Stepwise mutation of a minibinder against SsgA

The target was the sporulation and cell division protein SsgA.

Target sequence: MPVATSRSTAVTLPEGPFPHVALSAQLRFEASLPYGVCLAFPSRGPQGETLEWYFGRDLLAEGRLASAGDGDVRVEPGPDGRVLVTLNPHDAGRTVVSVPAKAVAAFLNDAFTLVPPGTESEHLDLDAVLAQLFP

Starting minibinder sequence: SEFLRVFLKYLLMFLDLVRQALETTPPGTGVEAVFTFRGRGVIYEIIYRYNNDDDDDGDFSLSIFEFPAPPSDSFDFAIRVRTFRLN

Folding the sequences together gives this model.
Amino acid sequence: MPVATSRSTAVTLPEGPFPHVALSAQLRFEASLPYGVCLAFPSRGPQGETLEWYFGRDLLAEGRLASAGDGDVRVEPGPDGRVLVTLNPHDAGRTVVSVPAKAVAAFLNDAFTLVPPGTESEHLDLDAVLAQLFP
Amino acid sequence: SEFLRVFLKYLLMFLDLVRQALETTPPGTGVEAVFTFRGRGVIYEIIYRYNNDDDDDGDFSLSIFEFPAPPSDSFDFAIRVRTFRLN
């Protein structure tokens, strides 16, 4: 039985210097992190640096339909079948990522199939996490 | 309380990511993971950094910050994880 799902997709950065250039990104979900989804950028340059953003699965589900989020991550529908994910941490500049709405919808369908809403707590093992961090 | 319950579930996710970082970070690689939780007029920020030096066991730091924020009826979290080569 699968415990994770992912979907590679091409995104753009509409506020960046090359707004029409596609980047490779992944949407990831793991049952062991059941409240969150990940937007991952596996390769960002010749040094092999990586960047992953985790945020609420519910935030992505709500935001694809109507603007949501008032923290470091905001999600809202965009034009031309896009979902806009705004990443705005206080220690760095704002970045808007334009993701195909079809990719978001298909990904969420897969994630909700793995861990249905309302069952998330069944996938957290607090004792196991604490034992590994505090042996 | 609802604040504490929501905070703890997202904190557990962050702690699991930190555990994974400790287990999987190769030598010569640094990791920075930043957890941000917003709710009820406050932002909590937890910053974890780990440098797995080629010559040593590696070192880490953990910093916790609290900032005031405008009141909100909802709770939000975000976790940013980046990896980079050490010199």
């Amino acid at each position: 039985m699968p415990v994770a799902t992912s979907r590679s997709t091409a995104v753009t950065l509409p506020e960046g210097p090359f707004p029409h250039v596609a980047l490779s990104a992944q949407l990831r979900f793991e049952a062991s992190l059941p409240y969150g989804v990940c937007l991952a950028f596996p390769s960002r340059g010749p040094q092999g640096e990586t960047l992953e953003w985790y945020f609420g699965r519910d935030l992505l589900a709500e935001g694809r339909l109507a603007s949501a989020g008032d923290g470091d991550v905001r999600v809202e529908p965009g034009p031309d079948g896009r979902v806009l994910v705004t990443l705005n941490p206080h220690d760095a500049g704002r970045t808007v990522v334009s993701v195909p709405a079809k990719a978001v919808a298909a990904f969420l369908n897969d994630a909700f199939t793995l861990v249905p809403p309302g069952t998330e707590s069944e996938h957290l093992d607090l004792d196991a996490v604490l034992a590994q961090l505090f042996p | 309380s609802e604040f504490l319950r929501v905070f703890l579930k997202y904190l557990l996710m962050f702690l699991d990511l930190v555990r994974q970082a400790l287990e999987t970070t190769p030598p010569g690689t640094g990791v920075e993971a930043v957890f941000t939780f917003r709710g009820r007029g406050v932002i909590y920020e937890i910053i974890y950094r780990y440098n797995n030096d080629d010559d040593d066991d590696g070192d880490f730091s953990l910093s916790i910050f609290e900032f005031p924020a405008p009141p909100s009826d909802s709770f939000d979290f975000a976790i940013r994880v980046r990896t980079f080569r050490l010199n």

All structures and binding outcomes described here were predicted by computation, and none was measured.

In the first round, the predicted effect of D76E on binding was an improvement over the starting design. On the binder's fourth strand, Glu76 retained the aspartate's hydrogen bonds to the backbone of target Asp70 and Gly71 and added packing against Gly69 and Asp70. Its longer reach may have helped here, despite the like charge of Asp70. The mutation was kept.

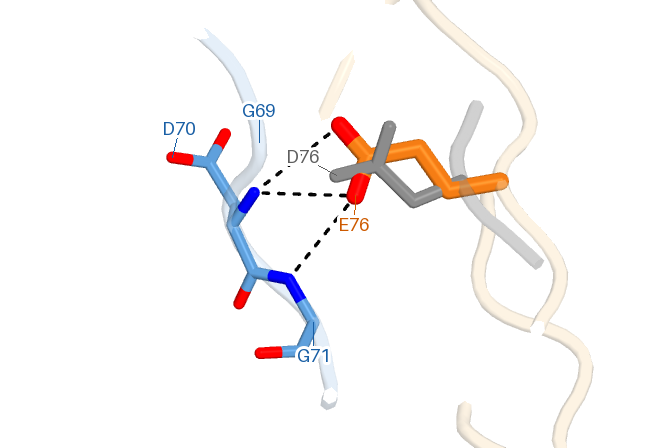
D76E beside target Gly69, Asp70 and Gly71, with the old side chain gray, the new one orange and target residues blue. Only one of the repeated predictions is pictured each time, with dashes for its possible hydrogen bonds; a bond that most other predictions lack is treated as absent in the text.

The binder bearing E76H was predicted to bind far worse than the best design so far. Histidine still touched target Gly69 and hydrogen-bonded to Asp70, but the bonds to the loop's backbone disappeared, as did a salt bridge between binder Arg80 and target Asp91. Glu76 stayed.

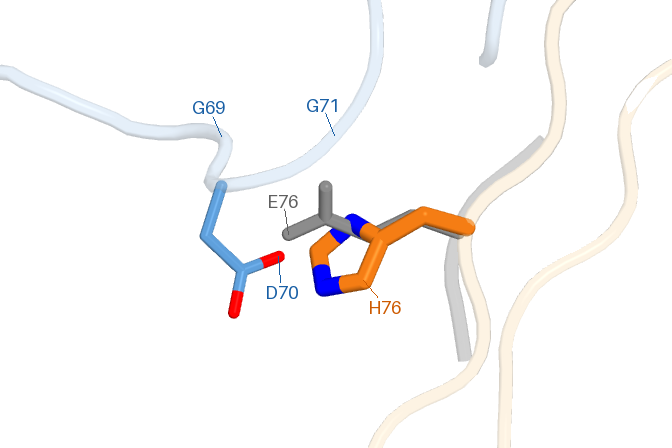
E76H beside target Gly69, Asp70 and Gly71.

The L12A mutant looked like an improvement in the predictions and was carried forward. In the binder's first helix, Leu12 had rested against target Leu126, Val129 and Leu130, whereas alanine met Leu124 and Val129. Binder Leu8 and Met13 gained contacts with target Leu130 and Pro34, respectively, suggesting that a smaller side chain let the helix settle more favorably.

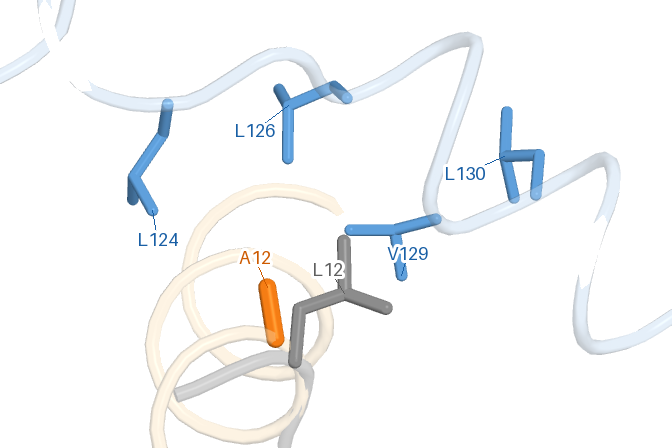
L12A among target Leu124, Leu126, Val129 and Leu130.

Carrying E45H and A78M, the modelled complex appeared less stable than the best design so far. Met78, on the fourth strand, reached beyond target Trp53 to Asp72 and Val73, but binder Thr36 lost its hydrogen bond to that aspartate. On the second strand, His45 gave up the glutamate's contacts with target His90. Either mutation could have been responsible, and both were dropped.

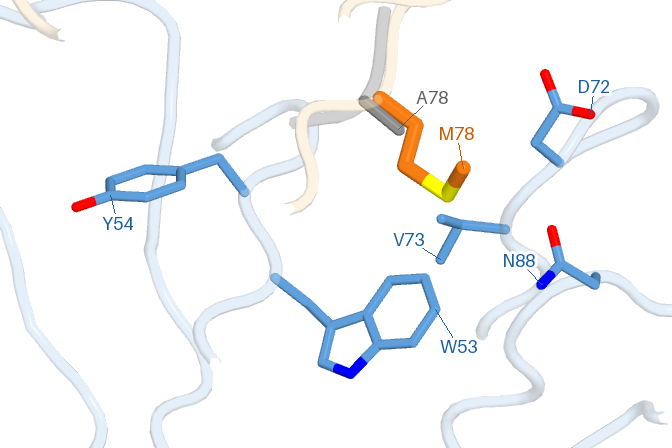
A78M near target Trp53, Asp72 and Val73.

The R80W variant was predicted to perform far worse against the target and was discarded. Binder Arg80, on the fourth strand, had lain against target Leu51 and Trp53 while pairing with Asp91. Tryptophan retained only the Trp53 contact, so a rigid, neutral ring seemed a poor substitute for a flexible, charged chain.

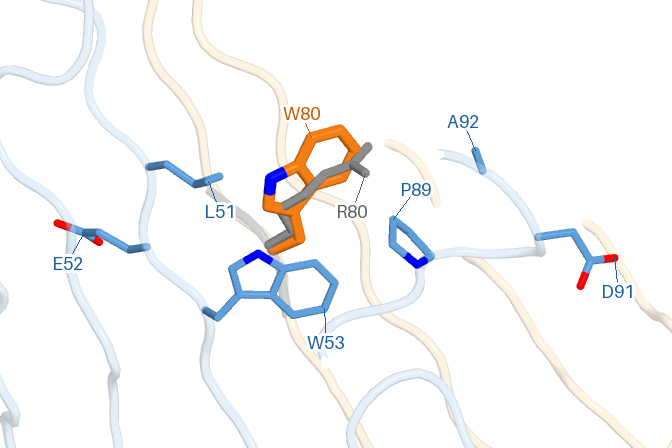
R80W near target Leu51, Trp53 and Asp91.

In the sixth round, the computed effect of F77I was a large reduction in binding. Binder Phe77 had fitted against target Tyr35, Phe55 and Gly56, while isoleucine only grazed Tyr54 and Phe55. Several contacts of the binder's first helix also vanished. The shorter, branched side chain probably could not fill the ring's place, and phenylalanine was retained.

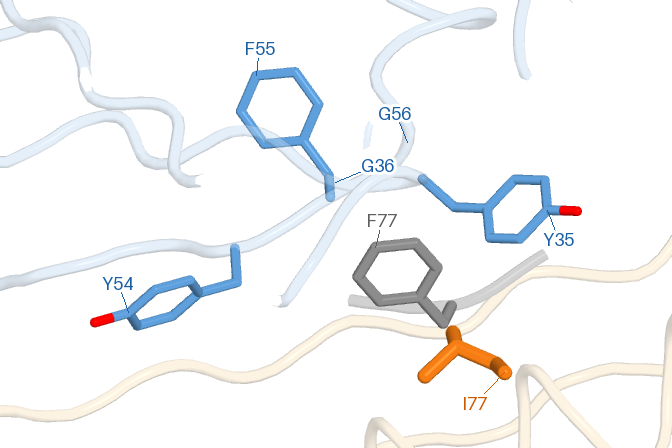
F77I among target Tyr35, Tyr54, Phe55 and Gly56.

The binder bearing M13Q and L22V, both in the first helix, was expected to bind far worse and was set aside. Met13 had covered target Leu33, Pro34 and Tyr35, but the polar glutamine reached only Leu33. Binder position 22 made no lasting target contact in either form. Lost hydrophobic packing was a plausible cause, although an effect of Val22 on the fold could not be excluded.

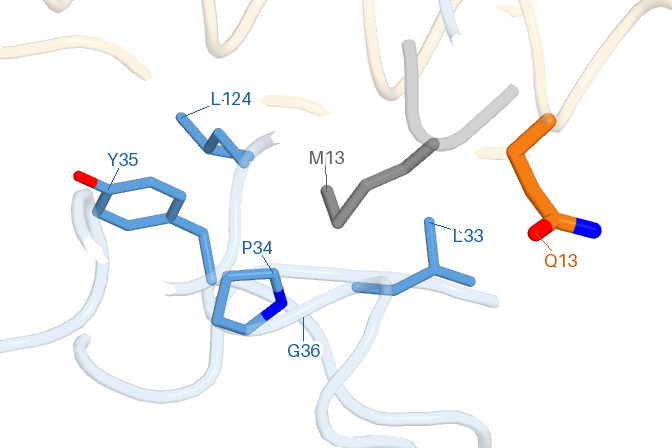
M13Q beside target Leu33, Pro34 and Tyr35.

The mutant with F75Y and T83R looked about equal in predicted binding to the best design so far, and neither change was kept. Binder loop position 75 formed no stable contact before or after. On the fourth strand, Arg83 lost the threonine's side-chain hydrogen bond to target Thr50 but preserved the bond between their backbones, which may have mattered more.

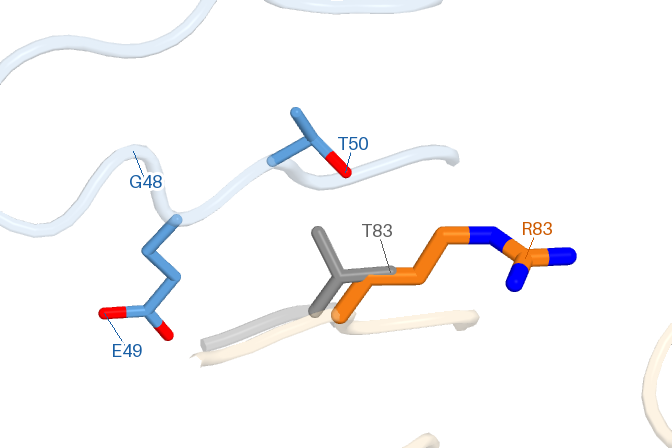
T83R beside target Gly48, Glu49 and Thr50.

With K9E and D16I in the first helix, the complex was predicted to be more stable, and both were adopted. Glu9 kept the lysine's packing against target Tyr35, added a hydrogen bond to it and reached Leu124. Binder Asp16 had only brushed target Ser32 and Leu33, whereas isoleucine nestled against Leu33 and Val129, a sensible match for these nonpolar residues. The two contributions could not be separated. The gain came despite the loss of binder Glu45's hydrogen bond to target His90 and binder Arg80's salt bridge.

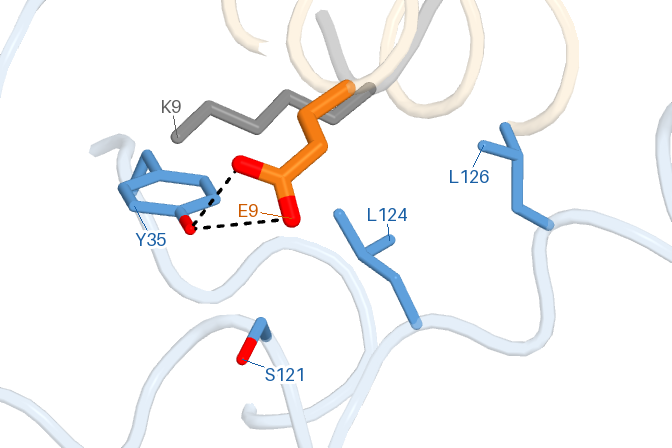
K9E near target Tyr35, Leu124 and Leu126.

In the tenth round, the Q20R variant was predicted to perform on par with this new best design and was not kept. Gln20, in the binder's first helix, had scarcely reached target Glu30 and Ser32, while arginine formed a salt bridge with Glu30. The cost of drawing charged groups away from water may have offset their attraction.

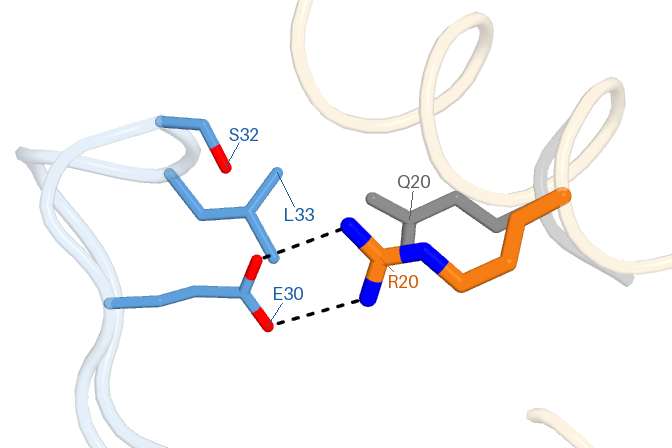
Q20R near target Glu30, Ser32 and Leu33.

The effect of V81Q on modelled binding was neutral, and valine remained. This fourth-strand position held its backbone hydrogen bond with target Glu52, while exchanging packing against Tyr54 for a side-chain hydrogen bond to Glu52, apparently an even trade.

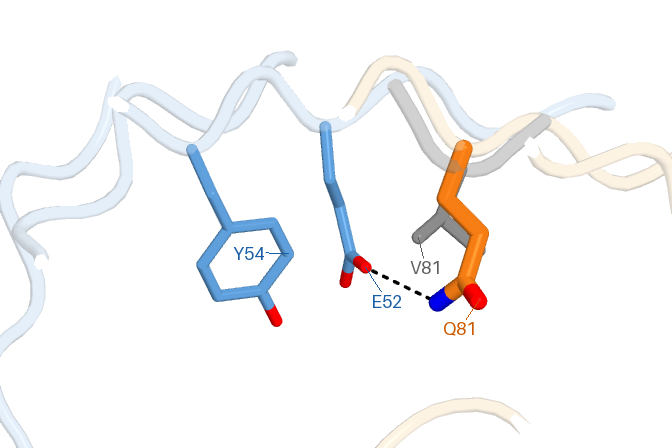
V81Q beside target Glu52 and Tyr54.

The binder bearing Q20R and S74R was predicted to bind about as well as the best design so far. Arg20 again paired with target Glu30, and binder loop position 74, previously without a lasting contact, paired with target Glu62. Even together the salt bridges brought no evident benefit, and neither mutation was retained.

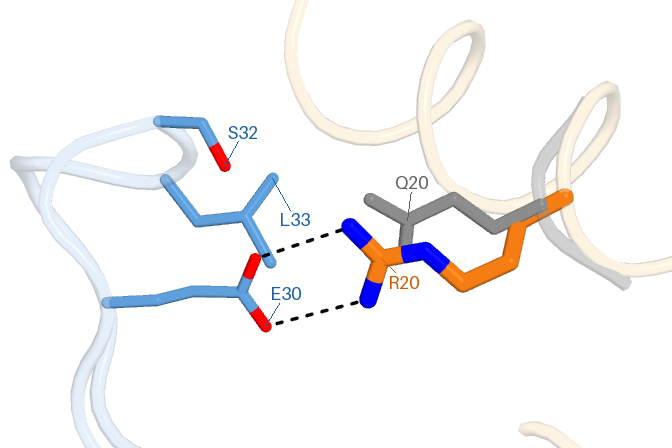
Q20R with target Glu30, Ser32 and Leu33.

The E76D reversion looked neutral in the predictions, so glutamate stayed. Aspartate remained near the like charge of target Asp70 but lost the Gly69 packing and the hydrogen bonds to the loop's backbone. The contacts did not explain why this cost nothing, and glutamate's earlier advantage may have depended on the surrounding sequence.

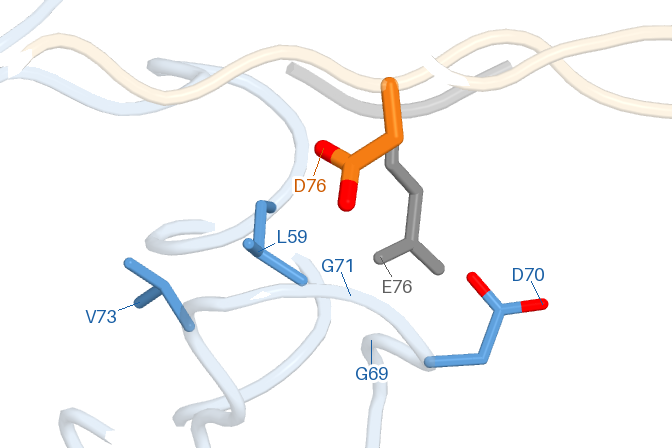
E76D near target Gly69, Asp70 and Gly71.

Carrying L15Y, the modelled complex appeared as stable as the best design so far. In the first helix, tyrosine preserved the leucine's contacts with target Val129 and Leu133 and added packing and a hydrogen bond with Gln132. The shared hydrophobic contacts seemed sufficient, and binder Leu15 was retained.

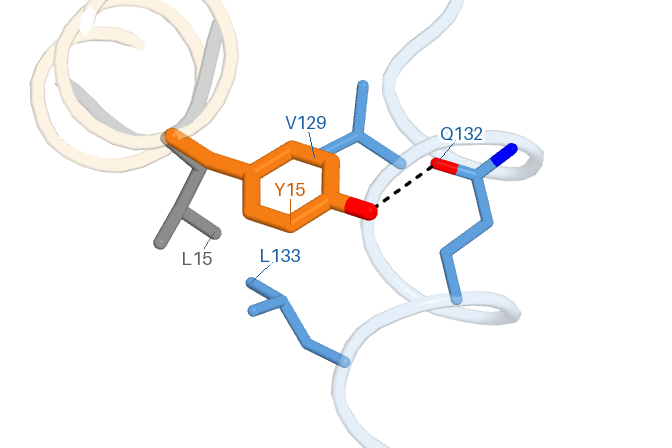
L15Y beside target Val129, Gln132 and Leu133.

The variant with R82F and T83Q was computed to perform on par with the best design so far and was not adopted. Phe82 kept the arginine's contact with target Leu51 and added Glu49. Binder Gln83 maintained only the backbone bond to target Thr50, again suggesting that this end of the strand tolerated different side chains.

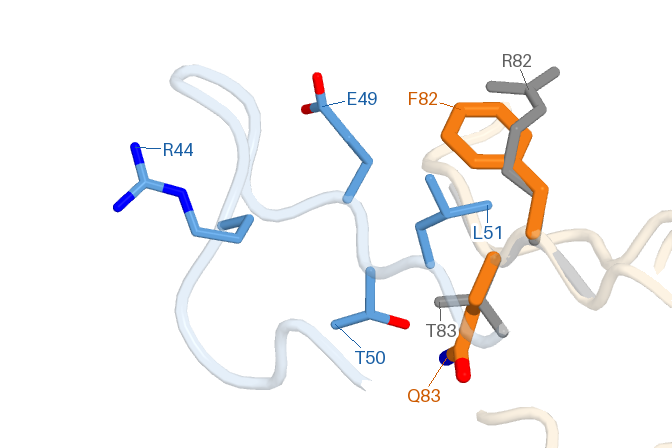
R82F and T83Q near target Glu49, Thr50 and Leu51.

The joint effect of M13F and E76Y was a large reduction in predicted binding, and both were rejected. Phe13 touched target Leu33 and Gly36 but lost the methionine's contacts with Pro34, Tyr35 and Leu124. Binder Tyr76 leaned on target Leu59 and Gly69 without the glutamate's hydrogen bonds. Either ring might have fitted poorly.

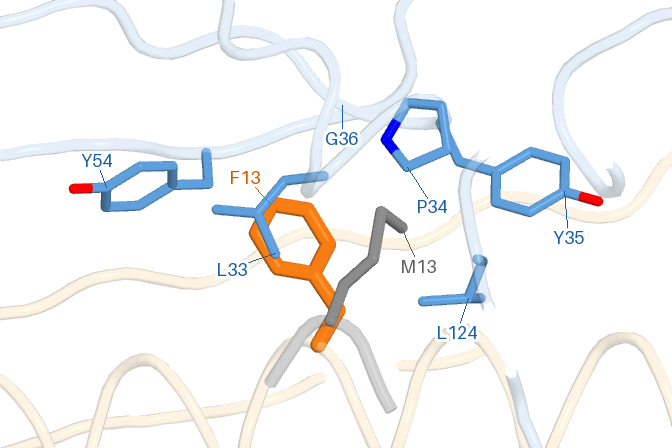
M13F among target Leu33, Pro34, Tyr35, Gly36 and Leu124.

The binder bearing E76I and R85G was predicted to bind worse and was not kept. Ile76 lay against target Gly69 and Asp70, but its side chain could form no hydrogen bonds. Further along the binder strand, Gly85 lost the arginine's faint contact with target Gln47. Removing the carboxylate or loosening the strand with glycine could each have contributed.

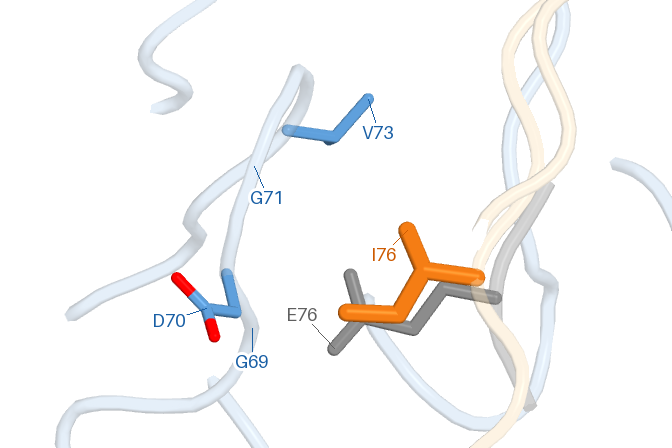
E76I near target Gly69, Asp70 and Gly71.

The best design overall emerged from the ninth round, carried K9E, L12A, D16I and D76E, and was predicted to bind far better than the starting design, with a confidently modelled interface.

Final sequence: SEFLRVFLEYLAMFLILVRQALETTPPGTGVEAVFTFRGRGVIYEIIYRYNNDDDDDGDFSLSIFEFPAPPSDSFEFAIRVRTFRLN

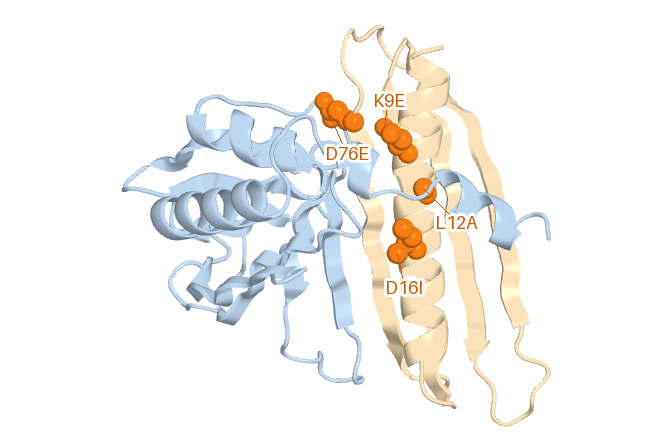
The whole final complex, with the target pale blue, the binder pale orange and side chains that differ from the start as orange spheres.

Taken together, the predictions favored a binder whose first helix covered the target's hydrophobic surface around Leu33, Tyr35, Leu124 and Val129. On that helix they favored a small residue at position 12, flexible methionine at 13, leucine or tyrosine at 15, and the combination of a hydrogen-bonding glutamate at 9 with a nonpolar isoleucine at 16. The binder's fourth strand paired through the backbones of residues 79, 81 and 83 with target Tyr54, Glu52 and Thr50. It fared best with an acidic residue at 76, aromatic phenylalanine at 77 and arginine at 80, while positions 81 to 83 tolerated the substitutions tried.

The predictions argued against histidine at 76, isoleucine at 77 and tryptophan at 80. Less directly, since the mutations came in pairs, they also argued against replacing binder Met13 or placing tyrosine or isoleucine at 76. Additional salt bridges from binder positions 20 and 74 offered no predicted gain.